Target, Immunity protein 63 domain-containing protein: MSKIVEAVNVMISNQDKIDSTYQGIYEPEVFFRYDKKHNWSILRNDAGDFYLHYYPAKYKVEDLASWPEEAWHEFRGMVSYNSKDLGTKEAKDSLRELYTVVKEKVFGMDDVLADIIKSDATW

Starting minibinder: MTREEQIKEIYAMLDRFLDGAEEIFEEDMKKYEASGGNENLLDDAIFMRGMLMAKAVLAAERLLAKL

Computed backbone of the complex, before any changes:
């Protein structure tokens, strides 16, 4: 198992440390910060492949997501991983799960699902 | 600044962003060629170019809409 897949699995297991989530200006892409240190984005392209990008810690993840005028330099400094290069079902499944976790946090789905479940339980 | 000057600055920014996307694409194509034609590197280069150009256009449109 590659170190990046191990790190992805750790982030999935420690979702409370995924604290700053933002919808990117490019609709398939969502941004998050892990453990108040590590800036990431994750997306799924039209072919169904996942891309995970790491950005230097000096940037704010909100700024990366909003695409301010100074943000162009982040793309030269980022590290990119993708499910096709990693080449295993395990790697793709891990990236898919992380994508779902971050996407749900962006939309506040925990609160929506909890409300629906509670409304049925009042019976 | 005047509205006309602000519009010119936004288009100048867009031109810089598009040029930057092309420079990154050229760097990625060098990696593709050095790999002996790894198709994943080509696919990644094409995707990244399209994504960066889309981001540039969307950023410019957002700024123009604020005028």
């Amino acid at each position: 198992m590659s170190k990046i897949v191990e790190a992805v699995n750790v982030m999935i297991s420690n979702q409370d440390k995924i604290d700053s989530t933002y919808q990117g200006i490019y609709e398939p892409e969502v941004f998050f910060r892990y453990d108040k240190k590590h800036n990431w984005s994750i997306l799924r392209n039209d072919a169904g492949d996942f891309y995970l990008h790491y950005y230097p810690a000096k940037y704010k993840v909100e700024d990366l997501a909003s695409w301010p005028e100074e943000a162009w330099h982040e793309f030269r400094g980022m590290v990119s991983y993708n499910s096709k290069d990693l080449g295993t079902k395990e790697a793709k499944d891990s990236l898919r799960e992380l994508y779902t976790v971050v996407k749900e946090k962006v939309f506040g789905m925990d609160d929506v699902l909890a409300d629906i479940i509670k409304s049925d339980a009042t019976w | 600044m005047t509205r006309e000057e602000q519009i010119k600055e936004i288009y100048a920014m867009l031109d810089r962003f598009l040029d930057g996307a092309e420079e990154i694409f050229e760097e990625d194509m060098k990696k593709y060629e050095a790999s002996g034609g790894n198709e994943n590197l080509l696919d990644d280069a094409i995707f990244m170019r399209g994504m960066l150009m889309a981001k540039a256009v969307l950023a410019a449109e957002r700024l123009l809409a604020k005028l």

Nothing was measured in the laboratory: every structure and every effect on binding was a computational prediction.

## Mutant 1: I24L/F47Y

For I24L/F47Y, predicted binding was much lower than for the starting design, which served as the template. Binder I24, in helix 1, had rested against target R76, and F47, in helix 2, against target L43, N45 and Y51. The mutant could not be placed reliably on the target, and the effects of the altered branching and the added hydroxyl could not be separated.

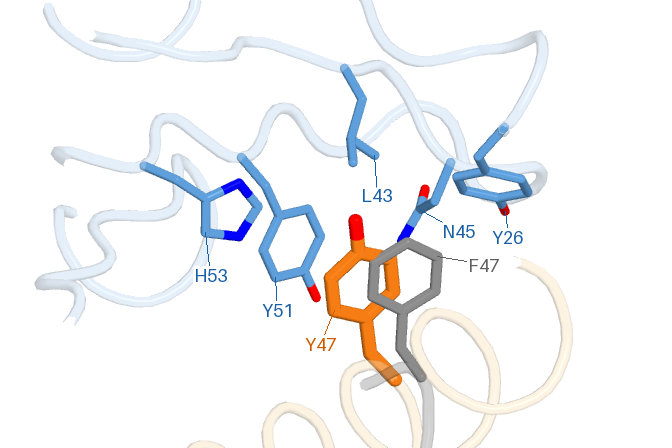
F47Y near target L43, N45 and Y51, with the old side chain in gray, the new one in orange and target residues in blue. Throughout, dashed lines are the polar contacts of just the one model drawn; some don't hold up in repeat predictions, and the text doesn't count them.

## Mutant 2: N40E

Relative to the template, N40E gave a far poorer predicted binder. This helix 2 asparagine had lain against target K84 and hydrogen-bonded to target D85. No dependable complex emerged, but a carboxylate in place of the neutral amide may have been repelled by D85.

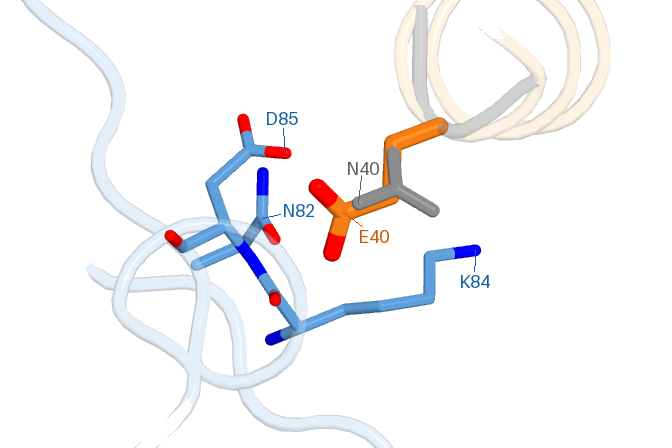
N40E, superimposed on the template's pose, with target N82, K84 and D85.

## Mutant 3: R62Q

R62Q was predicted to leave the binder holding the target less tightly. The arginine, late in helix 2, had hydrogen-bonded to the backbone of target S66. Glutamine is shorter and uncharged, and either difference may have mattered, but its placement was too uncertain to tell.

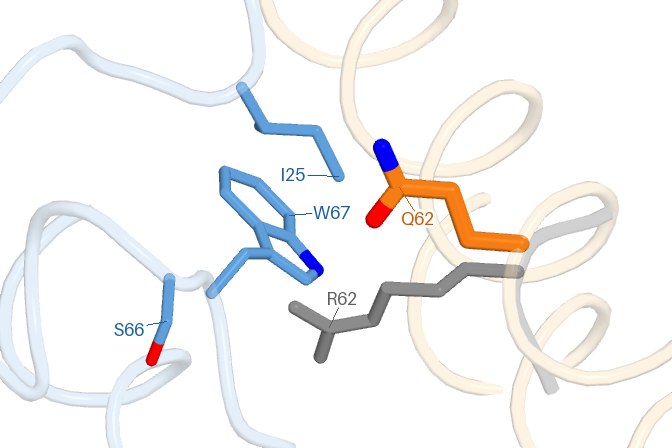
R62Q beside target I25, S66 and W67.

## Mutant 4: N40E/K55V/R62T

The computed effect of N40E/K55V/R62T on binding was a large reduction. In helix 2, K55 had formed a salt bridge with target E29 and lain against target Y26, W67 and F75. Valine could supply neither that charge nor that reach, and threonine shortened the side chain that had reached target S66. No reliable binding mode was found, and N40E, already damaging alone, could have explained the loss.

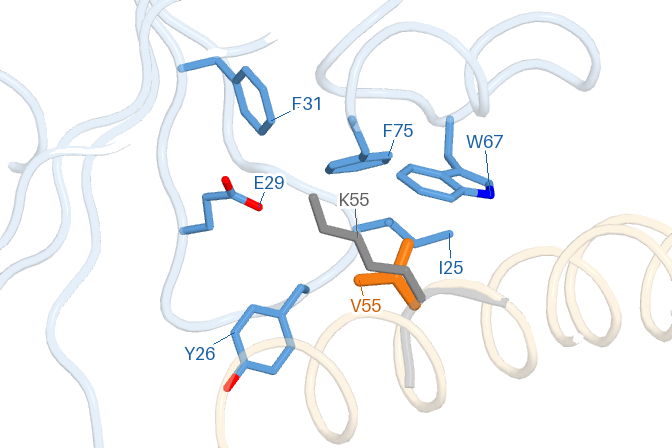
K55V, superimposed on the template's pose, with target Y26, E29, W67 and F75.

## Mutant 5: M13V/F17L/D43E

The outcome of M13V/F17L/D43E was a large loss of predicted binding. In helix 1, M13 and F17 had both contacted target E69, with F17 also meeting target W72. In helix 2, D43 had paired with target K84. The mutant shrank two hydrophobic side chains and lengthened the acid, but without a trustworthy structure no single cause could be assigned.

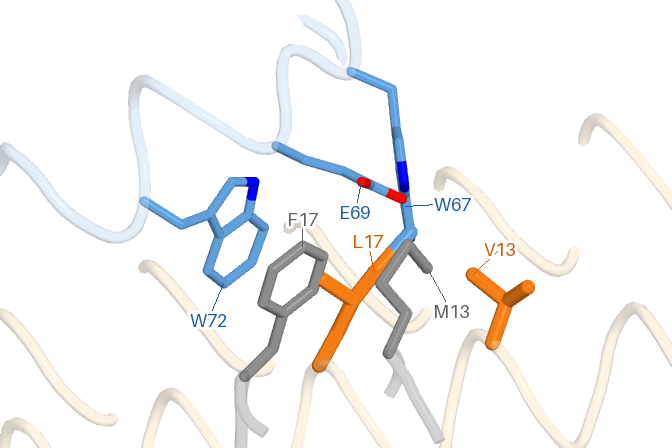
F17L and M13V near target W67, E69 and W72.

## Mutant 6: M51Y

With M51Y applied, predicted binding was enhanced. The helix 2 methionine had contacted only target Y26. Tyrosine kept that contact, extended to target E29, L43 and F75, and hydrogen-bonded to E29. A ring tipped with a hydroxyl apparently suited a site where hydrophobic side chains adjoin a carboxylate. This mutant became the template.

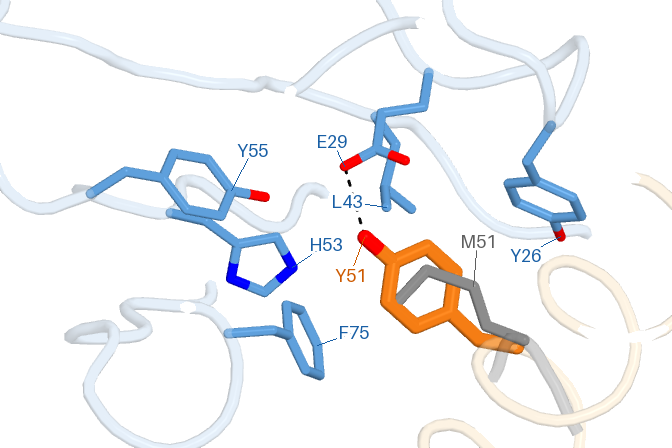
M51Y among target Y26, E29, L43 and F75.

## Mutant 7: L52F/A59Y

For L52F/A59Y, both in helix 2, modelled binding was higher. Binder F52 retained the leucine's contacts with target W72 and F75 and exchanged target W67 for M78. Where A59 had only grazed target I25 and W67, tyrosine packed against both, reached target P68 and E69, and hydrogen-bonded to the E69 backbone. Binder I24 and K55 also gained contacts with target W72 and F75, respectively. The larger rings probably covered this aromatic surface more fully, and both were carried forward.

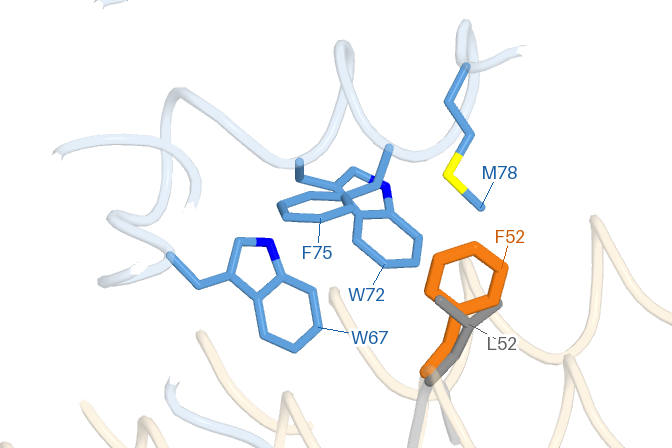
L52F with target W67, W72, F75 and M78.

## Mutant 8: D43W/A56F

Compared with the template, D43W/A56F made a poorer predicted binder. Tryptophan at binder position 43 gave up the salt bridge to target K84 and merely brushed K84 and target Y51. Further along helix 2, F56 added target W72 to the alanine's contact with W67, while binder K55 parted from target F75. The extra aromatic bulk may not have repaid the lost ion pair, although neither substitution was tested alone.

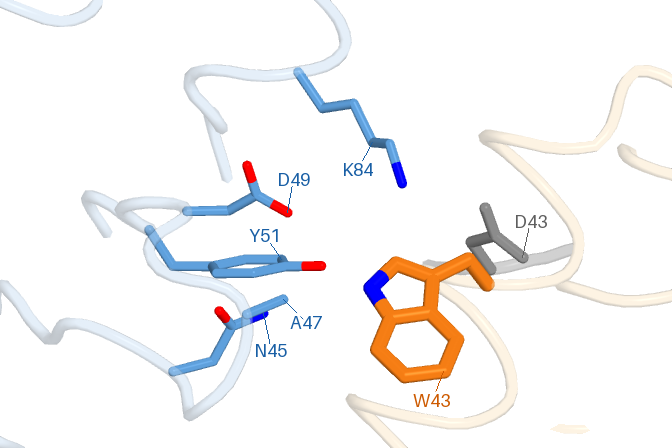
D43W near target N45, Y51 and K84.

## Mutant 9: A54W

A54W was expected to leave the binder attached about as tightly as before. Alanine and tryptophan at this helix 2 position both contacted only target Y26. The much larger ring found no further partner, which may explain the lack of benefit, and the template kept alanine.

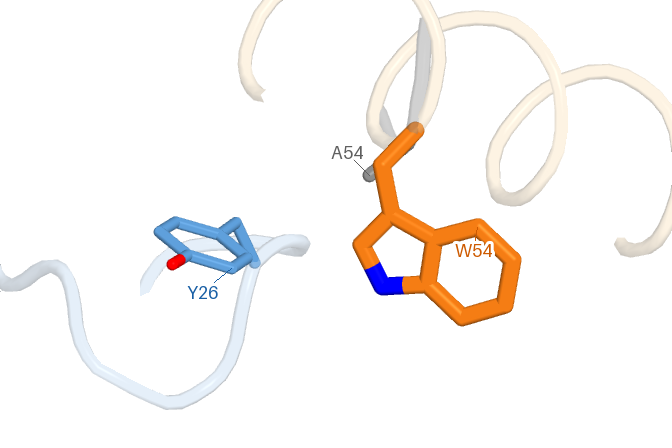
A54W beside target Y26.

## Mutant 10: D44L/Y59F

Judged against the template, the effect of D44L/Y59F was a steep reduction in predicted binding. Binder D44 had hydrogen-bonded to target Y51 and N82, and binder Y59 to the backbone of target E69. Both substitutions removed side-chain hydrogen-bonding groups, possibly loosening helix 2 at two distant points, but no reliable complex was available to confirm this.

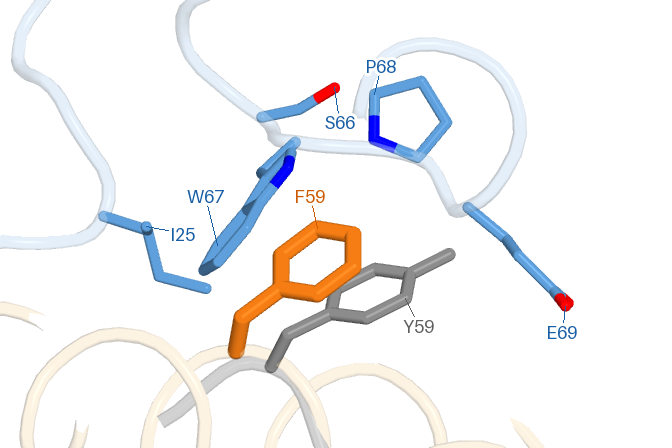
Y59F, superimposed on the template's pose, with target I25, W67, P68 and E69.

## Mutant 11: F52L/R62K

F52L/R62K resulted in a loss of computed binding. Leucine at binder position 52 still met target W72 and F75 but no longer M78. Binder R62 had by now settled against target I25, whereas lysine only skimmed target I25 and S66. Binder I24 also switched from target W72 to F75, and binder K55 lost its F75 contact, suggesting a wider rearrangement of the packing.

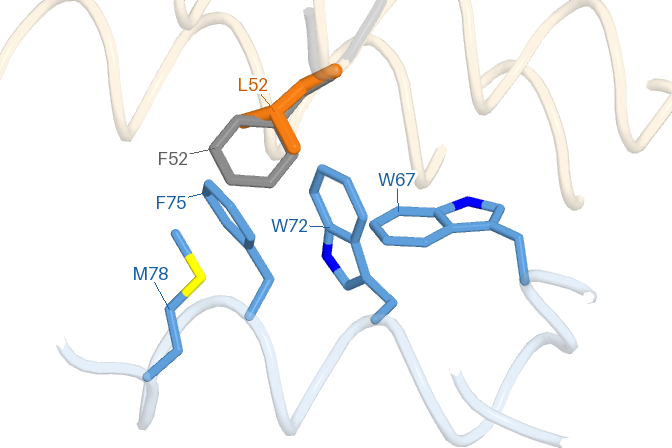
F52L with target W67, W72, F75 and M78.

## Mutant 12: R62K

With R62K alone, predicted binding was maintained. Lysine again made only glancing contact with target I25 and S66, so the arginine's packing seemed dispensable, and the preceding loss was probably due to F52L. Given the earlier result with glutamine, a long, positive side chain may have been what counted here. The template retained R62.

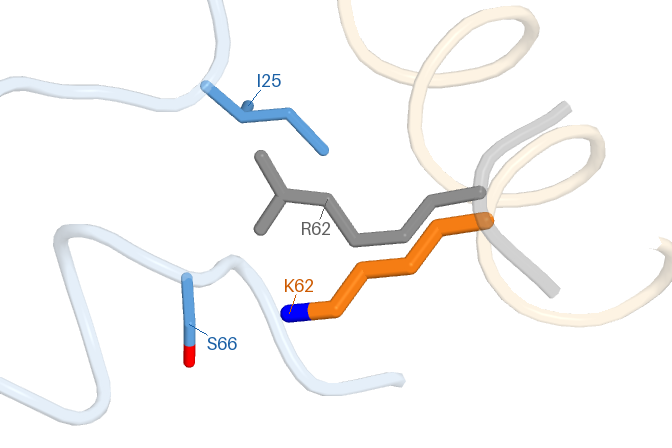
R62K beside target I25 and S66.

## Mutant 13: G20W/M48V/Y51T

For G20W/M48V/Y51T, predicted binding was far lower. In helix 1, tryptophan replaced a glycine that had scarcely reached the target, and lay against target W67, W72, F75 and R76. In helix 2, however, V48 lost the methionine's contacts with target Y51 and H53. Binder T51 kept only target Y26, giving up L43, H53 and the hydrogen bond to E29. Binder I24 and K55 also separated from target W72 and F75, respectively. Shortening two central side chains plausibly cost more than any new packing returned, though the tryptophan itself may have been disruptive.

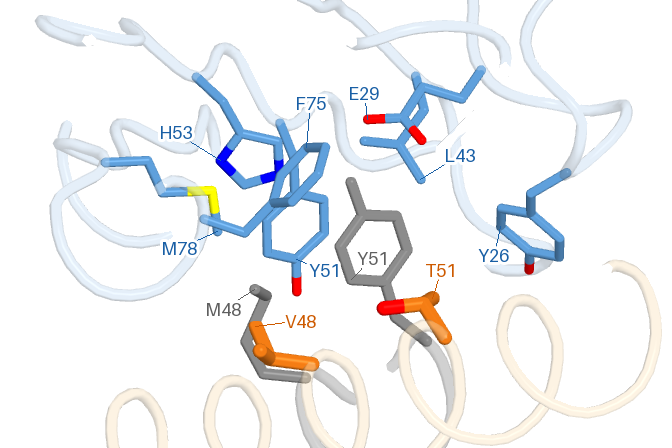
Y51T and M48V with target Y26, E29, L43, Y51 and H53.

## Mutant 14: F17L/D44N/L58N

Relative to the template, F17L/D44N/L58N produced a better predicted binder. Binder L17 stayed on target W72 and traded target E69 for W67. Binder N44 kept the hydrogen bond to target Y51, lost that to target N82, and no longer held a negative charge near target D85. Binder N58 left target Y26 but remained against target I25 and hydrogen-bonded to its backbone.

Relief of repulsion and the new backbone bond may have outweighed the losses, which included the contact of binder F52 with target M78 and the bond from binder Y59 to target E69. No substitution could be credited individually, and all three entered the template.

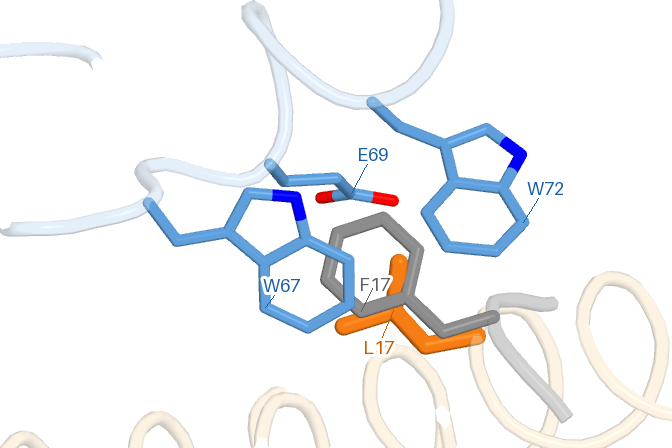
F17L near target W67, E69 and W72.

## Mutant 15: F47L

F47L left the binder much less tightly bound in the prediction. The helix 2 phenylalanine had spanned target L43, N45 and Y51, of which leucine reached only the last. Binder M48 also lost target Y51, and binder L17 and A56 lost target W67. Hydrophobicity alone appeared insufficient: the broad, flat ring may have helped seat the whole binder.

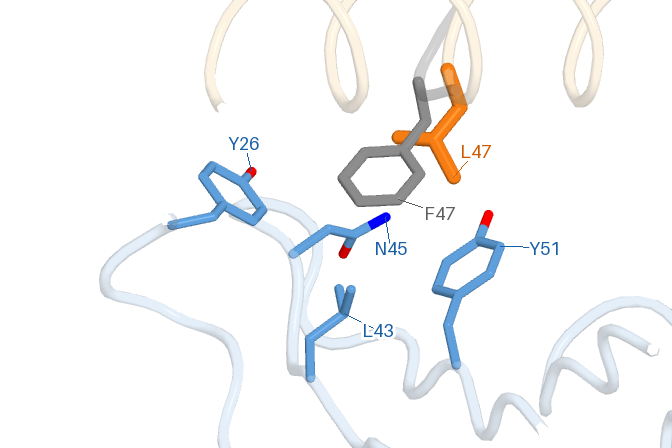
F47L with target Y26, L43, N45 and Y51.

## Mutant 16: N40Q/Y51Q/Y59E

The modelled effect of N40Q/Y51Q/Y59E was a large reduction in binding. Along helix 2 of the template, N40 had contacted target K84, Y51 had engaged target Y26, E29 and L43, and Y59 had covered target W67 and P68. Replacing two rings with flexible polar side chains probably removed important packing, although the mutant's position on the target was unresolved and N40Q may have contributed.

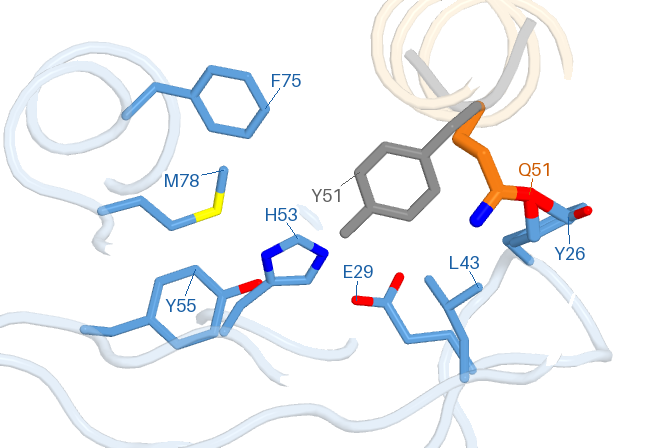
Y51Q among target Y26, E29, L43 and H53.

## Mutant 17: K55L

The outcome of K55L was a loss of predicted binding. Leucine preserved the lysine's contacts with target I25, W67 and F75 and added Y26, but could not form the salt bridge to target E29. Elsewhere, binder E23 paired with target R76, binder Y51 replaced M48 against target H53, and binder N58 lost its packing against target I25. With the hydrophobic contacts at position 55 intact, the missing charge was the likeliest cause.

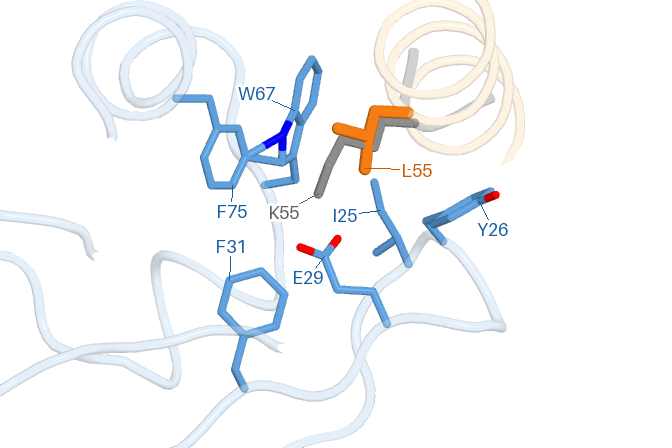
K55L with target I25, Y26, E29, W67 and F75.

## Mutant 18: G20F/I24Q/Y51M

With G20F/I24Q/Y51M applied, predicted binding was greatly reduced. In helix 1, F20 leaned on target R76, and Q24 hydrogen-bonded to that arginine in place of the isoleucine's packing against target W72 and R76. In helix 2, M51 lost the tyrosine's packing and hydrogen bond, hardly reaching target E29. The binder shifted, and its E27 no longer paired with R76. Reversing the favorable M51Y probably contributed, but the helix 1 substitutions could have shared responsibility.

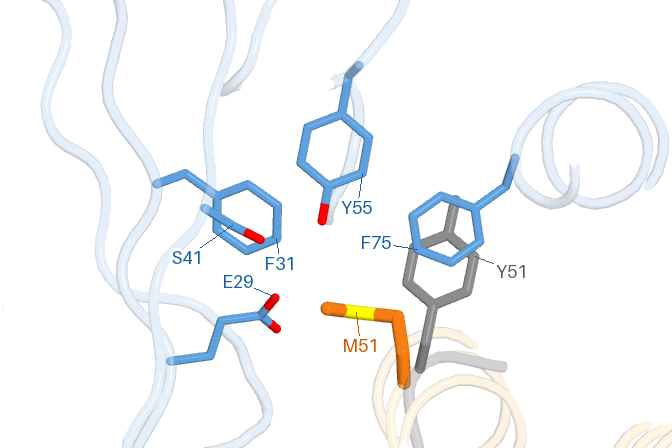
Y51M, with the template superimposed on the mutant's pose, near target E29, F31, Y55 and F75.

## Final design and target preferences

The best design was mutant 14, which differed from the start by F17L/D44N/M51Y/L52F/L58N/A59Y and was predicted to bind far better, with a confidently modelled interface.

Final sequence: MTREEQIKEIYAMLDRLLDGAEEIFEEDMKKYEASGGNENLLDNAIFMRGYFMAKAVNYAERLLAKL

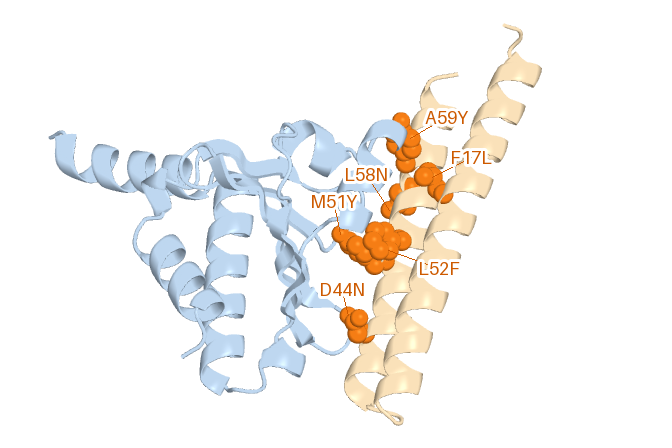
The final complex, with the target in pale blue, the binder in pale orange and side chains that differ from the start as orange spheres.

The predictions favored an interface carried mainly by helix 2. Single substitutions gave the clearest evidence for three binder residues: phenylalanine at 47, across target L43, N45 and Y51; tyrosine at 51, combining packing with a hydrogen bond to target E29; and lysine at 55, pairing with the same glutamate. Phenylalanine appeared preferable at 52, against target W72 and F75, and position 62 accepted either arginine or lysine.

Combined substitutions gave less direct support for binder Y59 over target W67 and P68, for neutral hydrogen-bonding amides at 44 and 58, and for a long hydrophobic side chain at 48. Helix 1 completed the modelled interface, with L17 and I24 against target W72 and salt bridges from R16 and E27 to target E69 and R76, respectively.

The predictions disfavored negative charge near target D85, removal of the binder's interface rings, and hydrophobic replacements for the partners of target E29 and, less certainly, K84. Added bulk was no guarantee of improvement: it was neutral at binder position 54, and at 20, 43 and 56 it occurred only in mutants predicted to bind less well.